Scientist: The target is the bacterial phosphocarrier protein HPr: MPQQRVVRSIIVADPQGLHLRQAAECARVAAQFQCQISLKYGDRQAEDCRSPFDILQLGAGYGAEIIIEAVGPDAEQAVREIADILTSSYPA

The starting nanobody, numbered sequentially along its chain, is: EVQLVESGGGLVQPGGSLRLSCAASGSLLSYSLLAWYRQAPGKGRELVAGIINSSMTLYADSVKGRFTISRDNAKNTLYLQMNSLRPEDTAVYYCAFFEWDLEEPSVDDYWGQGTLVTVSS

A model of the two together, with the target as the first chain:
Amino acid sequence: MPQQRVVRSIIVADPQGLHLRQAAECARVAAQFQCQISLKYGDRQAEDCRSPFDILQLGAGYGAEIIIEAVGPDAEQAVREIADILTSSYPA
Amino acid sequence: EVQLVESGGGLVQPGGSLRLSCAASGSLLSYSLLAWYRQAPGKGRELVAGIINSSMTLYADSVKGRFTISRDNAKNTLYLQMNSLRPEDTAVYYCAFFEWDLEEPSVDDYWGQGTLVTVSS
Repeated sequence: MPQQRVVRSIIVADPQGLHLRQAAECARVAAQFQCQISLKYGDRQAEDCRSPFDILQLGAGYGAEIIIEAVGPDAEQAVREIADILTSSYPA
Repeated sequence: EVQLVESGGGLVQPGGSLRLSCAASGSLLSYSLLAWYRQAPGKGRELVAGIINSSMTLYADSVKGRFTISRDNAKNTLYLQMNSLRPEDTAVYYCAFFEWDLEEPSVDDYWGQGTLVTVSS
């Protein structure tokens, strides 16, 4: 299977910013894919998004632009699902 | 299950300082994230500051440069030093400890009862 590299930009829509429950859902979902998924906010990056604490470490507030990058055979679906989580409102 | 008890809240004028304490019933080293959250009236709970994996600190942009998270592992106590306080810092502050379960991916969380900080002239 050819590997794909997929990149997508999203804007954090939750007024409370990127919070732990949202990050935990991203980490749980990322573990289901066969690609490497990373998130970038400015100079900060969470590599291989399988730790919600690395995602939380980005410190992304409301309106922050997050770049999602996935490399692997299921990268397109992975980016879609991670983007959906990051653009939704989640309880803390 | 760890038990967390916050203290140090109170009424303070703008520009003032407070130090919050969170006494834990067990070792701080057992947790992946040691954090302070706050909840202002009518708003959701938001992360203020955290210590990740006992080494890295993070801060909400709104408090960066004014607040300092620290800990005393011997006393099982987490601290939040709050300087240059503003009316918008008024909230109930909660201590929270988190761990990530790799075997069954989930976040386990433990919370204190909260301590009220009011910043008003």

All structures and binding effects here are computed, not measured.

The first variant is p.Phe98His + p.Pro105Ala, both in the binder's CDR3. True or false: it is predicted to outperform the starting design.

Colleague: False, it is predicted to underperform. Histidine makes position 98 more polar and alanine frees the backbone at 105, but neither design has a reliable pose, so contacts cannot explain the drop. The start remains the working design.

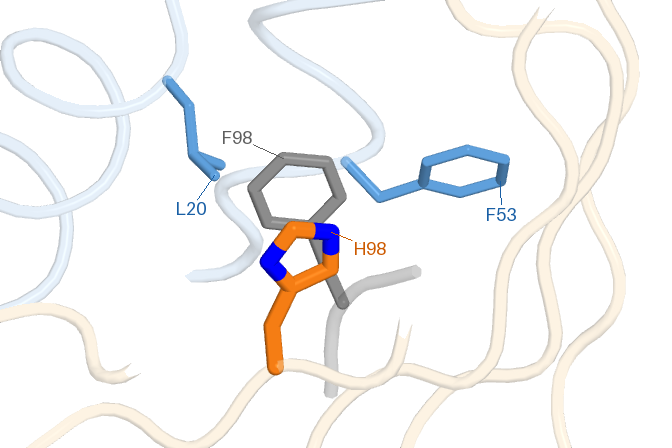
The binder's p.Phe98His is shown near target Leu20 and Phe53, with the old side chain gray, the new one orange and target residues blue. Dashes in these pictures mark polar contacts in a single prediction; the description keeps to bonds found in a majority of the models.

Scientist: Should I prioritize p.Met56Leu + p.Phe98Ile, in CDR2 and CDR3?

Colleague: No, predicted binding falls. Both sites stay hydrophobic, though 98 loses its ring. The binder's placement is still uncertain.

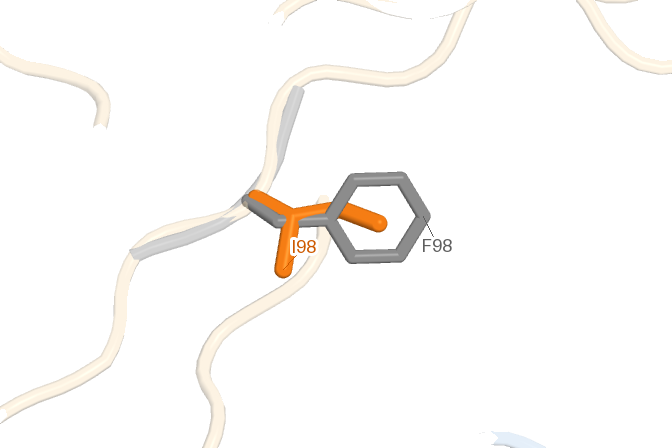
The p.Phe98Ile site is shown with the old binder laid onto the new pose and no target residue close enough to draw.

Scientist: Would p.Ile52Leu + p.Met56Leu + p.Phe98Met + p.Asp109Tyr, spanning those same loops, bind better or worse?

Colleague: Worse, by prediction. Three hydrophobic side chains change shape and an acid becomes aromatic, with no settled pose to show which matters.

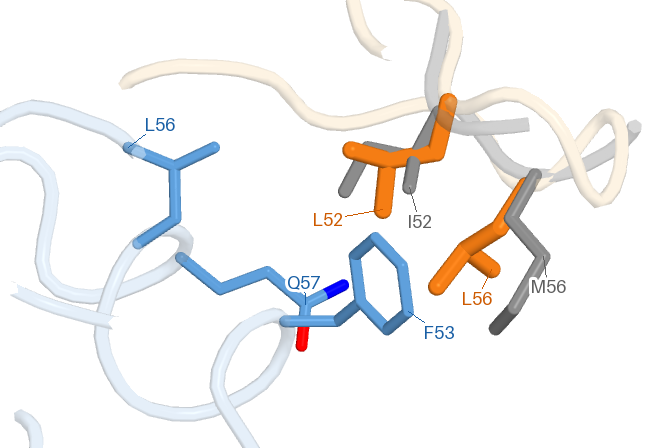
Here p.Ile52Leu + p.Met56Leu appears near target Phe53, Leu56 and Gln57, with the old binder laid onto the new pose.

Scientist: True or false: p.Phe98Val + p.Asp109Asn would beat the working design.

Colleague: False, it is expected to trail. Shrinking one CDR3 side chain and neutralizing another leaves the docking unresolved.

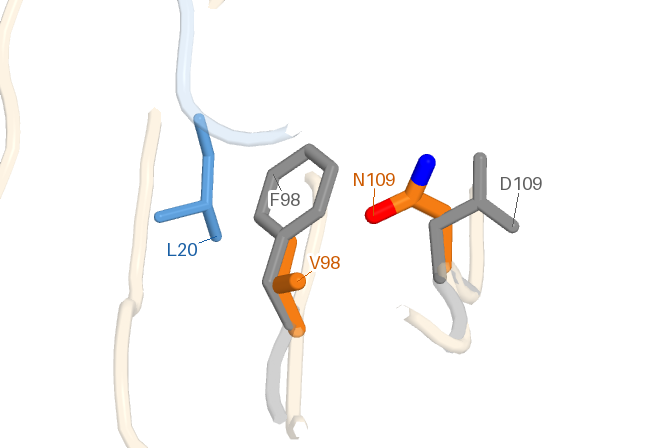
This view shows p.Phe98Val + p.Asp109Asn and target Leu20, with the old binder laid onto the new pose.

Scientist: Is p.Ser32Ala + p.Asp109Ser worth prioritizing?

Colleague: No, computed binding drops. CDR1 loses a hydroxyl and CDR3 a charge, and there are no dependable contacts to interpret.

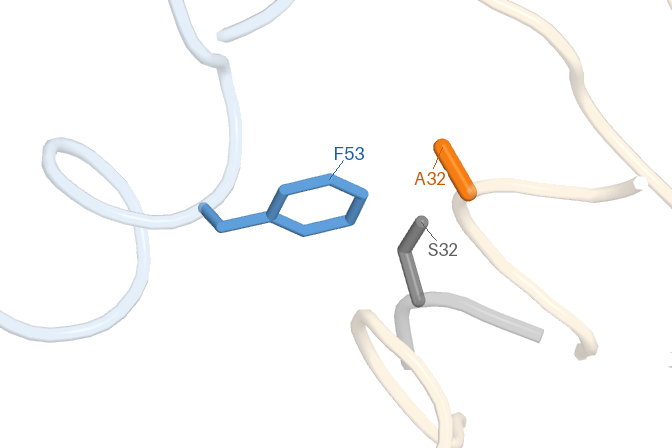
The p.Ser32Ala site is drawn with target Phe53.

Scientist: Better or worse with p.Leu33Tyr + p.Trp100Asp?

Colleague: Worse, as modelled. CDR1 gains a ring while CDR3 trades its largest for a small acid. Lost hydrophobic surface could matter, but without a credible pose that is a guess.

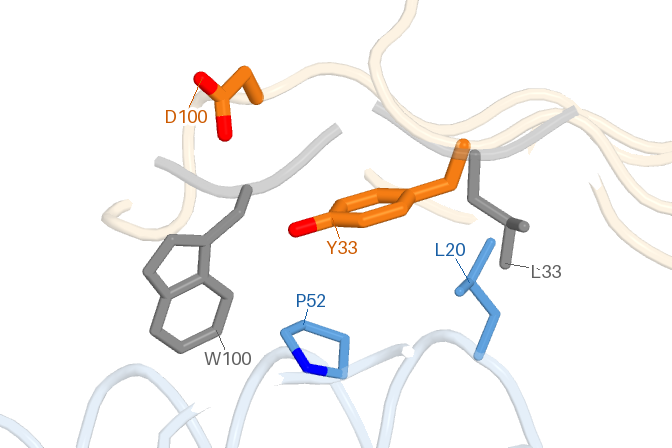
Here p.Leu33Tyr + p.Trp100Asp appears with target Leu20 and Pro52, the old binder laid onto the new pose.

Scientist: True or false: p.Leu58Phe + p.Asp109Thr would come out ahead.

Colleague: False, it is predicted to fall behind. A ring in CDR2 and a neutral residue in CDR3 bring no clear binding mode.

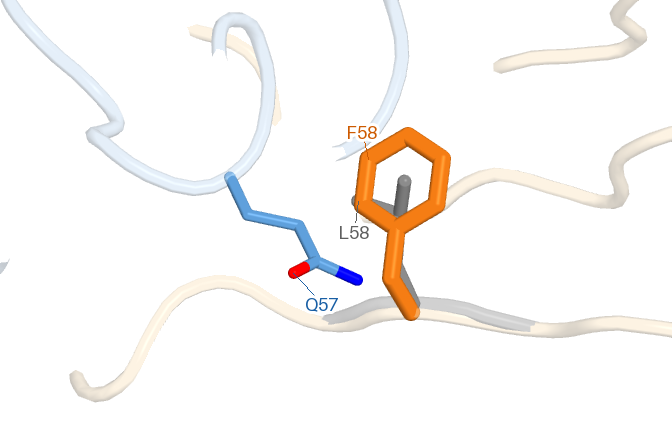
The p.Leu58Phe site is drawn with target Gln57, the old binder laid onto the new pose.

Scientist: Should p.Leu33Asp + p.Asp109Asn be a priority?

Colleague: No, expected binding declines. In effect a negative charge moves from CDR3 to CDR1, displacing a hydrophobic side chain. The pose stays uncertain, as does the cause.

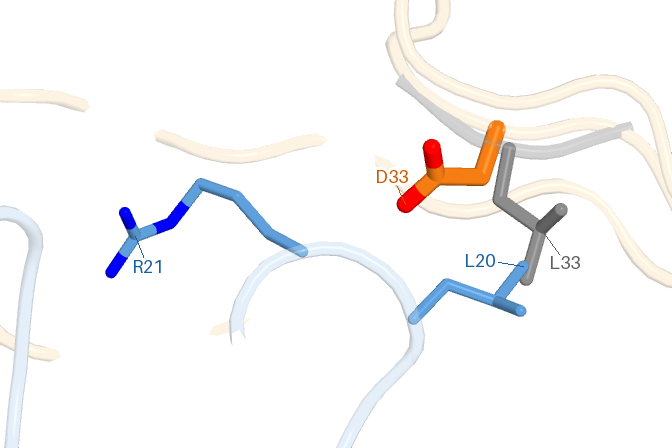
This view shows p.Leu33Asp with target Leu20 and Arg21, the old binder laid onto the new pose.

Scientist: Would p.Ser32Asp + p.Leu33Ala, both in CDR1, bind better or worse?

Colleague: Worse, the prediction says. The loop gains a charge and loses bulk, again without docking convincingly. None of these mutations is carried forward.

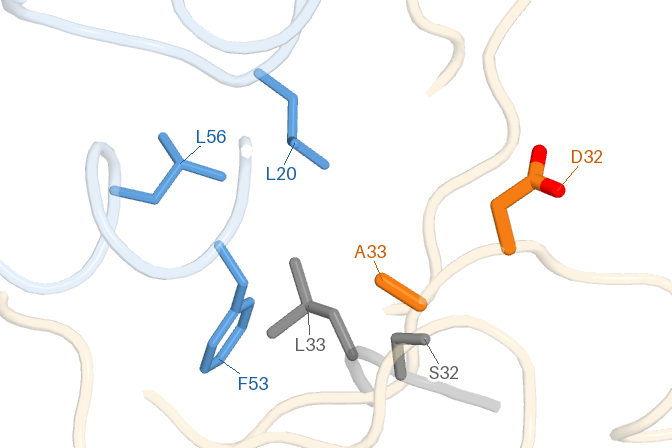
The p.Ser32Asp + p.Leu33Ala pair is shown with target Leu20, Phe53 and Leu56.

Scientist: True or false: p.Tyr31Asp + p.Leu33Met, also in CDR1, would outperform the working design.

Colleague: True, predicted binding improves, and a confident pose emerges. Binder Asp31 hydrogen-bonds to Ser51 in a target loop, while Met33 rests against the target's helical Phe53 and Leu56. A carboxylate is a good partner for a hydroxyl, and flexible methionine can mold itself to hydrophobic neighbors. Either or both may be responsible. This becomes the working design.

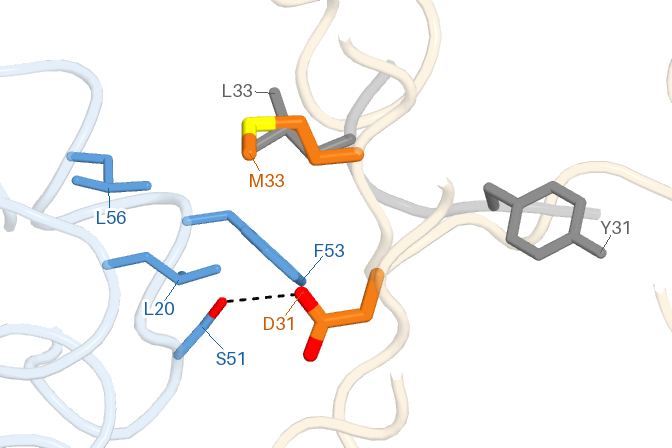
The p.Tyr31Asp + p.Leu33Met pair is shown with target Leu20, Ser51, Phe53 and Leu56.

Scientist: Should I prioritize p.Ser32Asn + p.Pro105Gly? Binder Ser32 grazes target Phe53, and Pro105 lightly touches target Arg28 and Ala31.

Colleague: No, predicted binding falls sharply, and the pose is no longer reliable. Replacing rigid proline with glycine may loosen CDR3 and remove its foothold on that helix, though the two mutations aren't separated.

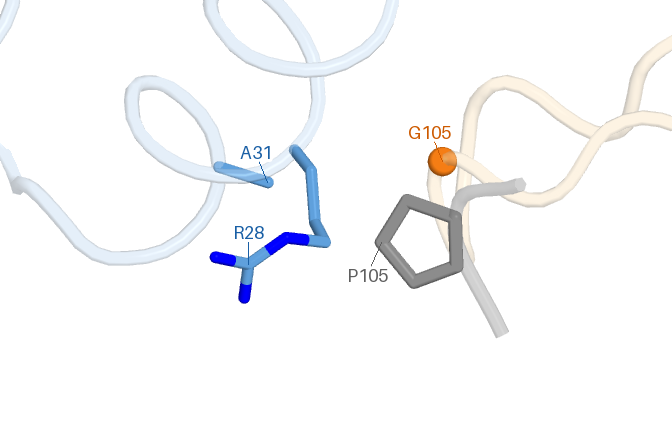
Here p.Pro105Gly appears with target Arg28 and Ala31, the variant laid onto the earlier design's pose.

Scientist: Better or worse with p.Leu58Met + p.Phe98Met? Binder Leu58 just reaches target Leu56, and Phe98 sits against target Leu20 and Phe53.

Colleague: Much worse, as computed, with no trustworthy pose left. Phe98 had the more substantial contacts, so I suspect a flexible chain cannot replace its flat ring against those hydrophobic residues. The change at 58 could contribute too.

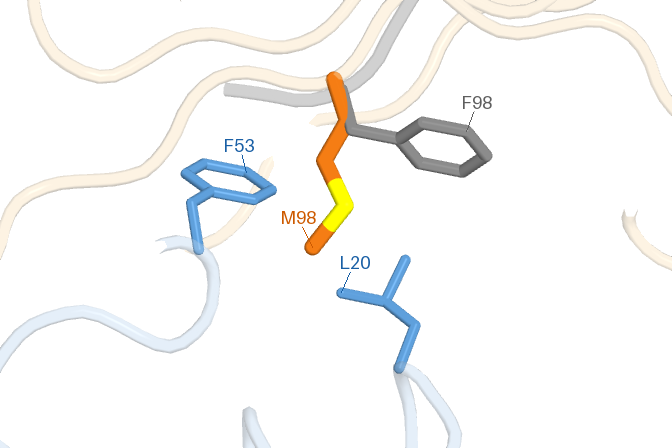
Here p.Phe98Met appears with target Leu20 and Phe53, the variant laid onto the earlier design's pose.

Scientist: Take p.Leu29Phe + p.Ser32Asn + p.Met56Arg + p.Glu103Arg. Binder Leu29 and Glu103 have no lasting contacts, Ser32 grazes target Phe53, and Met56 leans on target Gln57. True or false: this would outperform the working design.

Colleague: False, it is predicted to underperform. Binder Arg56 forms a salt bridge with target Asp54, Asn32 still only grazes target Phe53, and Phe29 and Arg103 find no steady partner. The contacts don't explain the loss, and an attractive new ion pair doesn't guarantee a better variant.

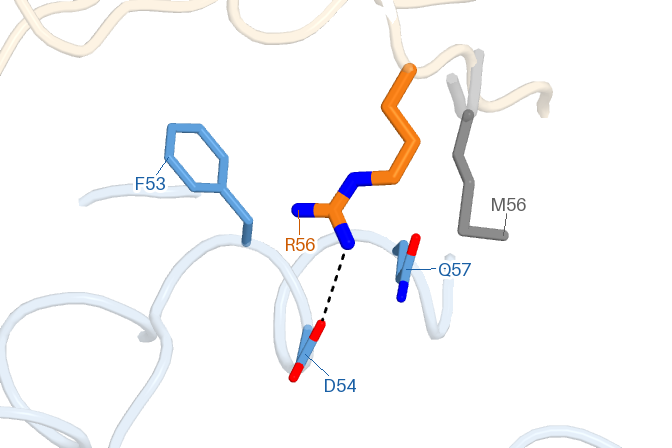
The p.Met56Arg site is drawn with target Phe53, Asp54 and Gln57.

Scientist: Should I prioritize p.Ser32Asn + p.Glu99Lys + p.Glu104Arg + p.Val107Leu? Binder Ser32 and Glu99 skim target Phe53, Glu104 has no steady partner, and Val107 contacts target Leu20.

Colleague: Yes, predicted binding rises. Binder Leu107 reaches target Ala24 as well as Leu20, so the longer side chain plausibly covers more of that hydrophobic helix face. Asn32 keeps the faint contact, while Lys99 and Arg104 make no stable ones, although reversing two charges could act indirectly. Credit can't be divided, and all four enter the working design.

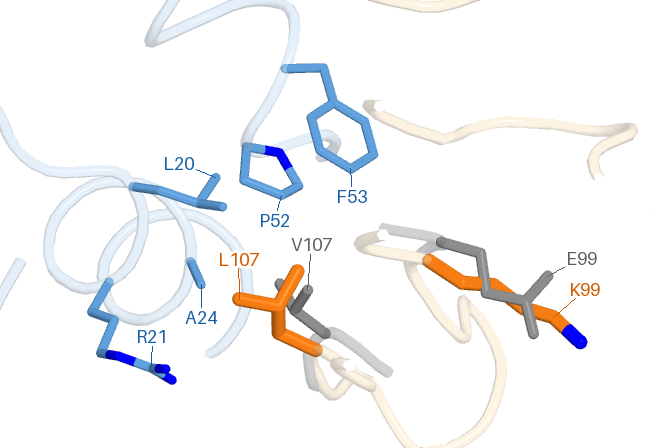
This view shows p.Glu99Lys + p.Val107Leu with target Leu20, Arg21, Ala24, Pro52 and Phe53.

Scientist: Would p.Ser30Gly + p.Met56Arg bind better or worse? Binder Ser30, in CDR1, makes no sustained contact, and Met56 still leans on target Gln57.

Colleague: Better, by prediction, and both are kept. Binder Arg56 bridges to target Asp54 and both packs against and hydrogen-bonds to target Gln57. The binder's Thr57 backbone also hydrogen-bonds to that glutamine, Leu58 settles against it, and Leu102 meets target Arg50. Gly30 has no steady partner. Arginine's long stem and charged tip seem suited to this polar patch, but it also appeared in a losing variant, so its companions evidently matter.

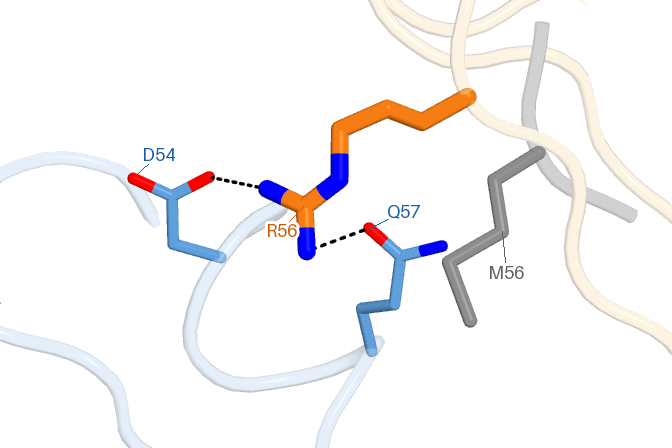
The p.Met56Arg site is drawn with target Asp54 and Gln57.

Scientist: Now p.Phe98Asn + p.Leu107Phe. Both old residues lie against target Leu20 and Phe53, and binder Leu107 also covers target Ala24. True or false: the variant would do better.

Colleague: False, it is expected to do far worse. Binder Phe107 adds target Pro52 to its contacts, and the Pro105 backbone gains a hydrogen bond to target Arg28. But Asn98 hardly reaches target Leu20 and Phe53, and CDR2 loses its salt bridge along with the contacts of Thr57 and Leu58 to target Gln57. A small polar residue probably leaves the hydrophobic center poorly filled, and the added bulk at 107 may shift the binder.

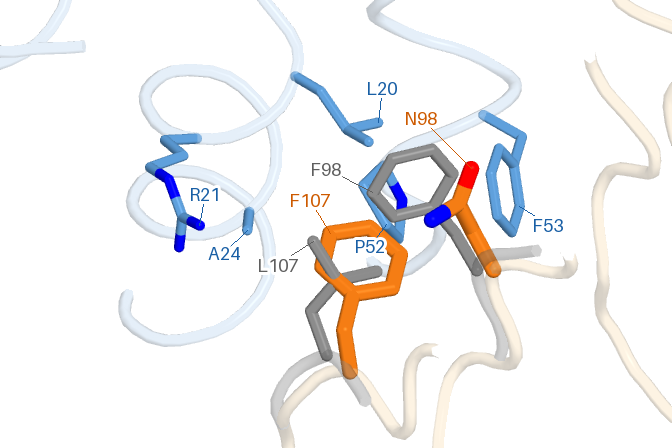
The p.Phe98Asn + p.Leu107Phe pair is shown with target Leu20, Arg21, Ala24, Pro52 and Phe53.

Scientist: Does p.Asn32Val + p.Asp109Gln deserve priority? Binder Asn32 brushes target Phe53, and Asp109 brushes target Arg21.

Colleague: No, modelled binding falls. Binder Val32 gets no better hold on the ring, Gln109 has no steady contact, and Leu102 comes away from target Arg50. Losing a weak attraction between the aspartate and target Arg21 is one possible reason.

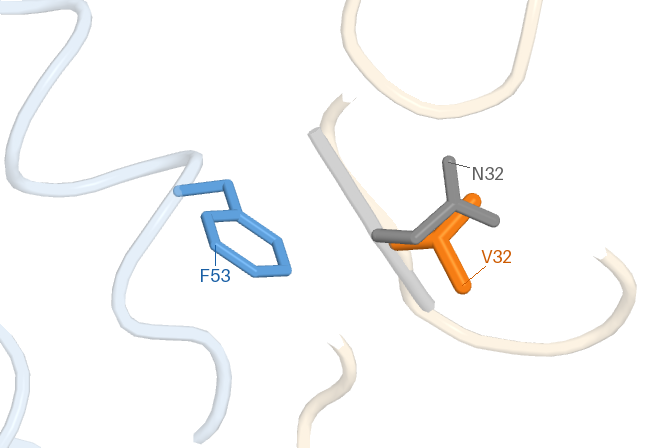
The p.Asn32Val site is drawn with target Phe53.

Scientist: Better or worse with p.Arg56Phe + p.Pro105Leu? Binder Arg56 has its salt bridge to target Asp54 and its hydrogen bond and packing with Gln57, while Pro105 rests on target Arg28 and Ala31.

Colleague: Better, as predicted, so this becomes the working design. Binder Phe56 lies against Gln57 and the strand residue Arg44 of the target, Leu105 keeps proline's partners, and framework Tyr37 now meets target Ala92. The salt bridge goes, as do the binder's Thr57 hydrogen bond and Leu58 packing on target Leu56 and Gln57. A ring can lie along arginine and glutamine side chains, and exposed salt bridges often give little net benefit, so packing may outweigh those losses. Leucine might also fit the helix more snugly; neither mutation is isolated.

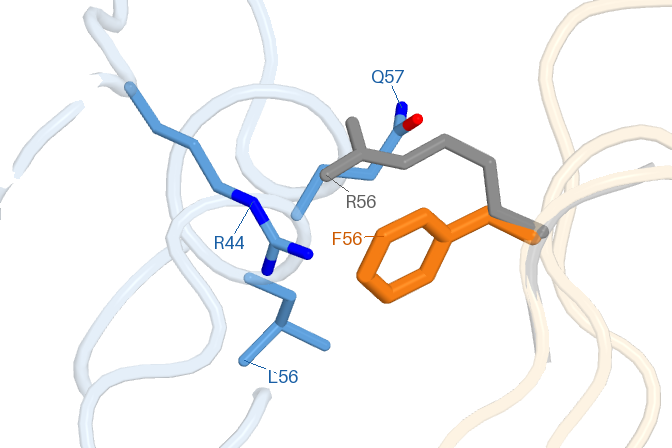
Here p.Arg56Phe appears with target Arg44, Leu56 and Gln57, the old binder laid onto the new pose.

Scientist: Consider p.Ile52Ala + p.Leu107Pro. Binder Ile52 contacts target Phe53, Leu56 and Gln57, and Leu107 covers target Leu20 and Ala24. True or false: this would outperform the working design.

Colleague: False, predicted binding is far weaker, and the pose becomes uncertain. Both mutations cut back hydrophobic contact with the target's helices, and proline may also distort CDR3. Either could account for it.

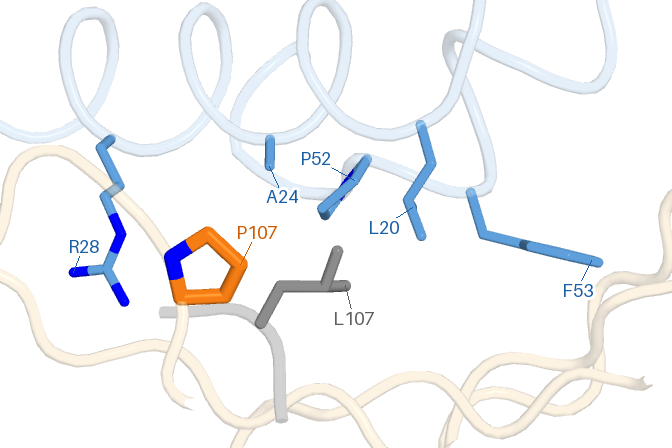
The p.Leu107Pro site is drawn with target Leu20, Ala24, Arg28, Pro52 and Phe53.

Scientist: Which design is best overall?

Colleague: The one carrying p.Ser30Gly + p.Tyr31Asp + p.Ser32Asn + p.Leu33Met + p.Met56Phe + p.Glu99Lys + p.Glu104Arg + p.Pro105Leu + p.Val107Leu. It has a confident interface and is predicted to bind far better than the start.

Its sequence is: EVQLVESGGGLVQPGGSLRLSCAASGSLLGDNMLAWYRQAPGKGRELVAGIINSSFTLYADSVKGRFTISRDNAKNTLYLQMNSLRPEDTAVYYCAFFKWDLERLSLDDYWGQGTLVTVSS

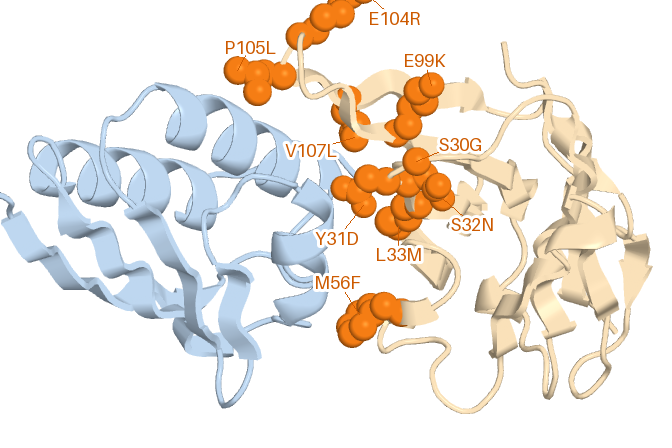
The whole final complex shows the target in pale blue, the binder in pale orange and side chains that differ from the start as orange spheres.

Scientist: So what does this target want from a binder?

Colleague: The predictions favor hydrophobic coverage centered on target Phe53. Binder Met33 and Ile52 share that ring and target Leu56, while Phe98 spans it and target Leu20. Binder Trp100 covers target Ala24, Ala27, Pro52 and Phe53, and hydrogen-bonds to the backbone of target Arg50. So keep aromatics at 98 and 100 and medium-sized aliphatic side chains at 33 and 52.

Around that center, they favor binder leucines at 107, against target Leu20 and Ala24, and at 105, against target Arg28 and Ala31. Binder Asp31 supplies a hydrogen bond to target Ser51 and also packs against Phe53. At binder position 56, the best design has a ring against target Arg44 and Gln57 in place of a salt bridge.

They argue against replacing binder Phe98 or Asp109, since every variant that did so lost ground, and against shrinking Ile52 or putting glycine at 105 or proline at 107. Every mutation came with others, so these preferences are inferences from combinations.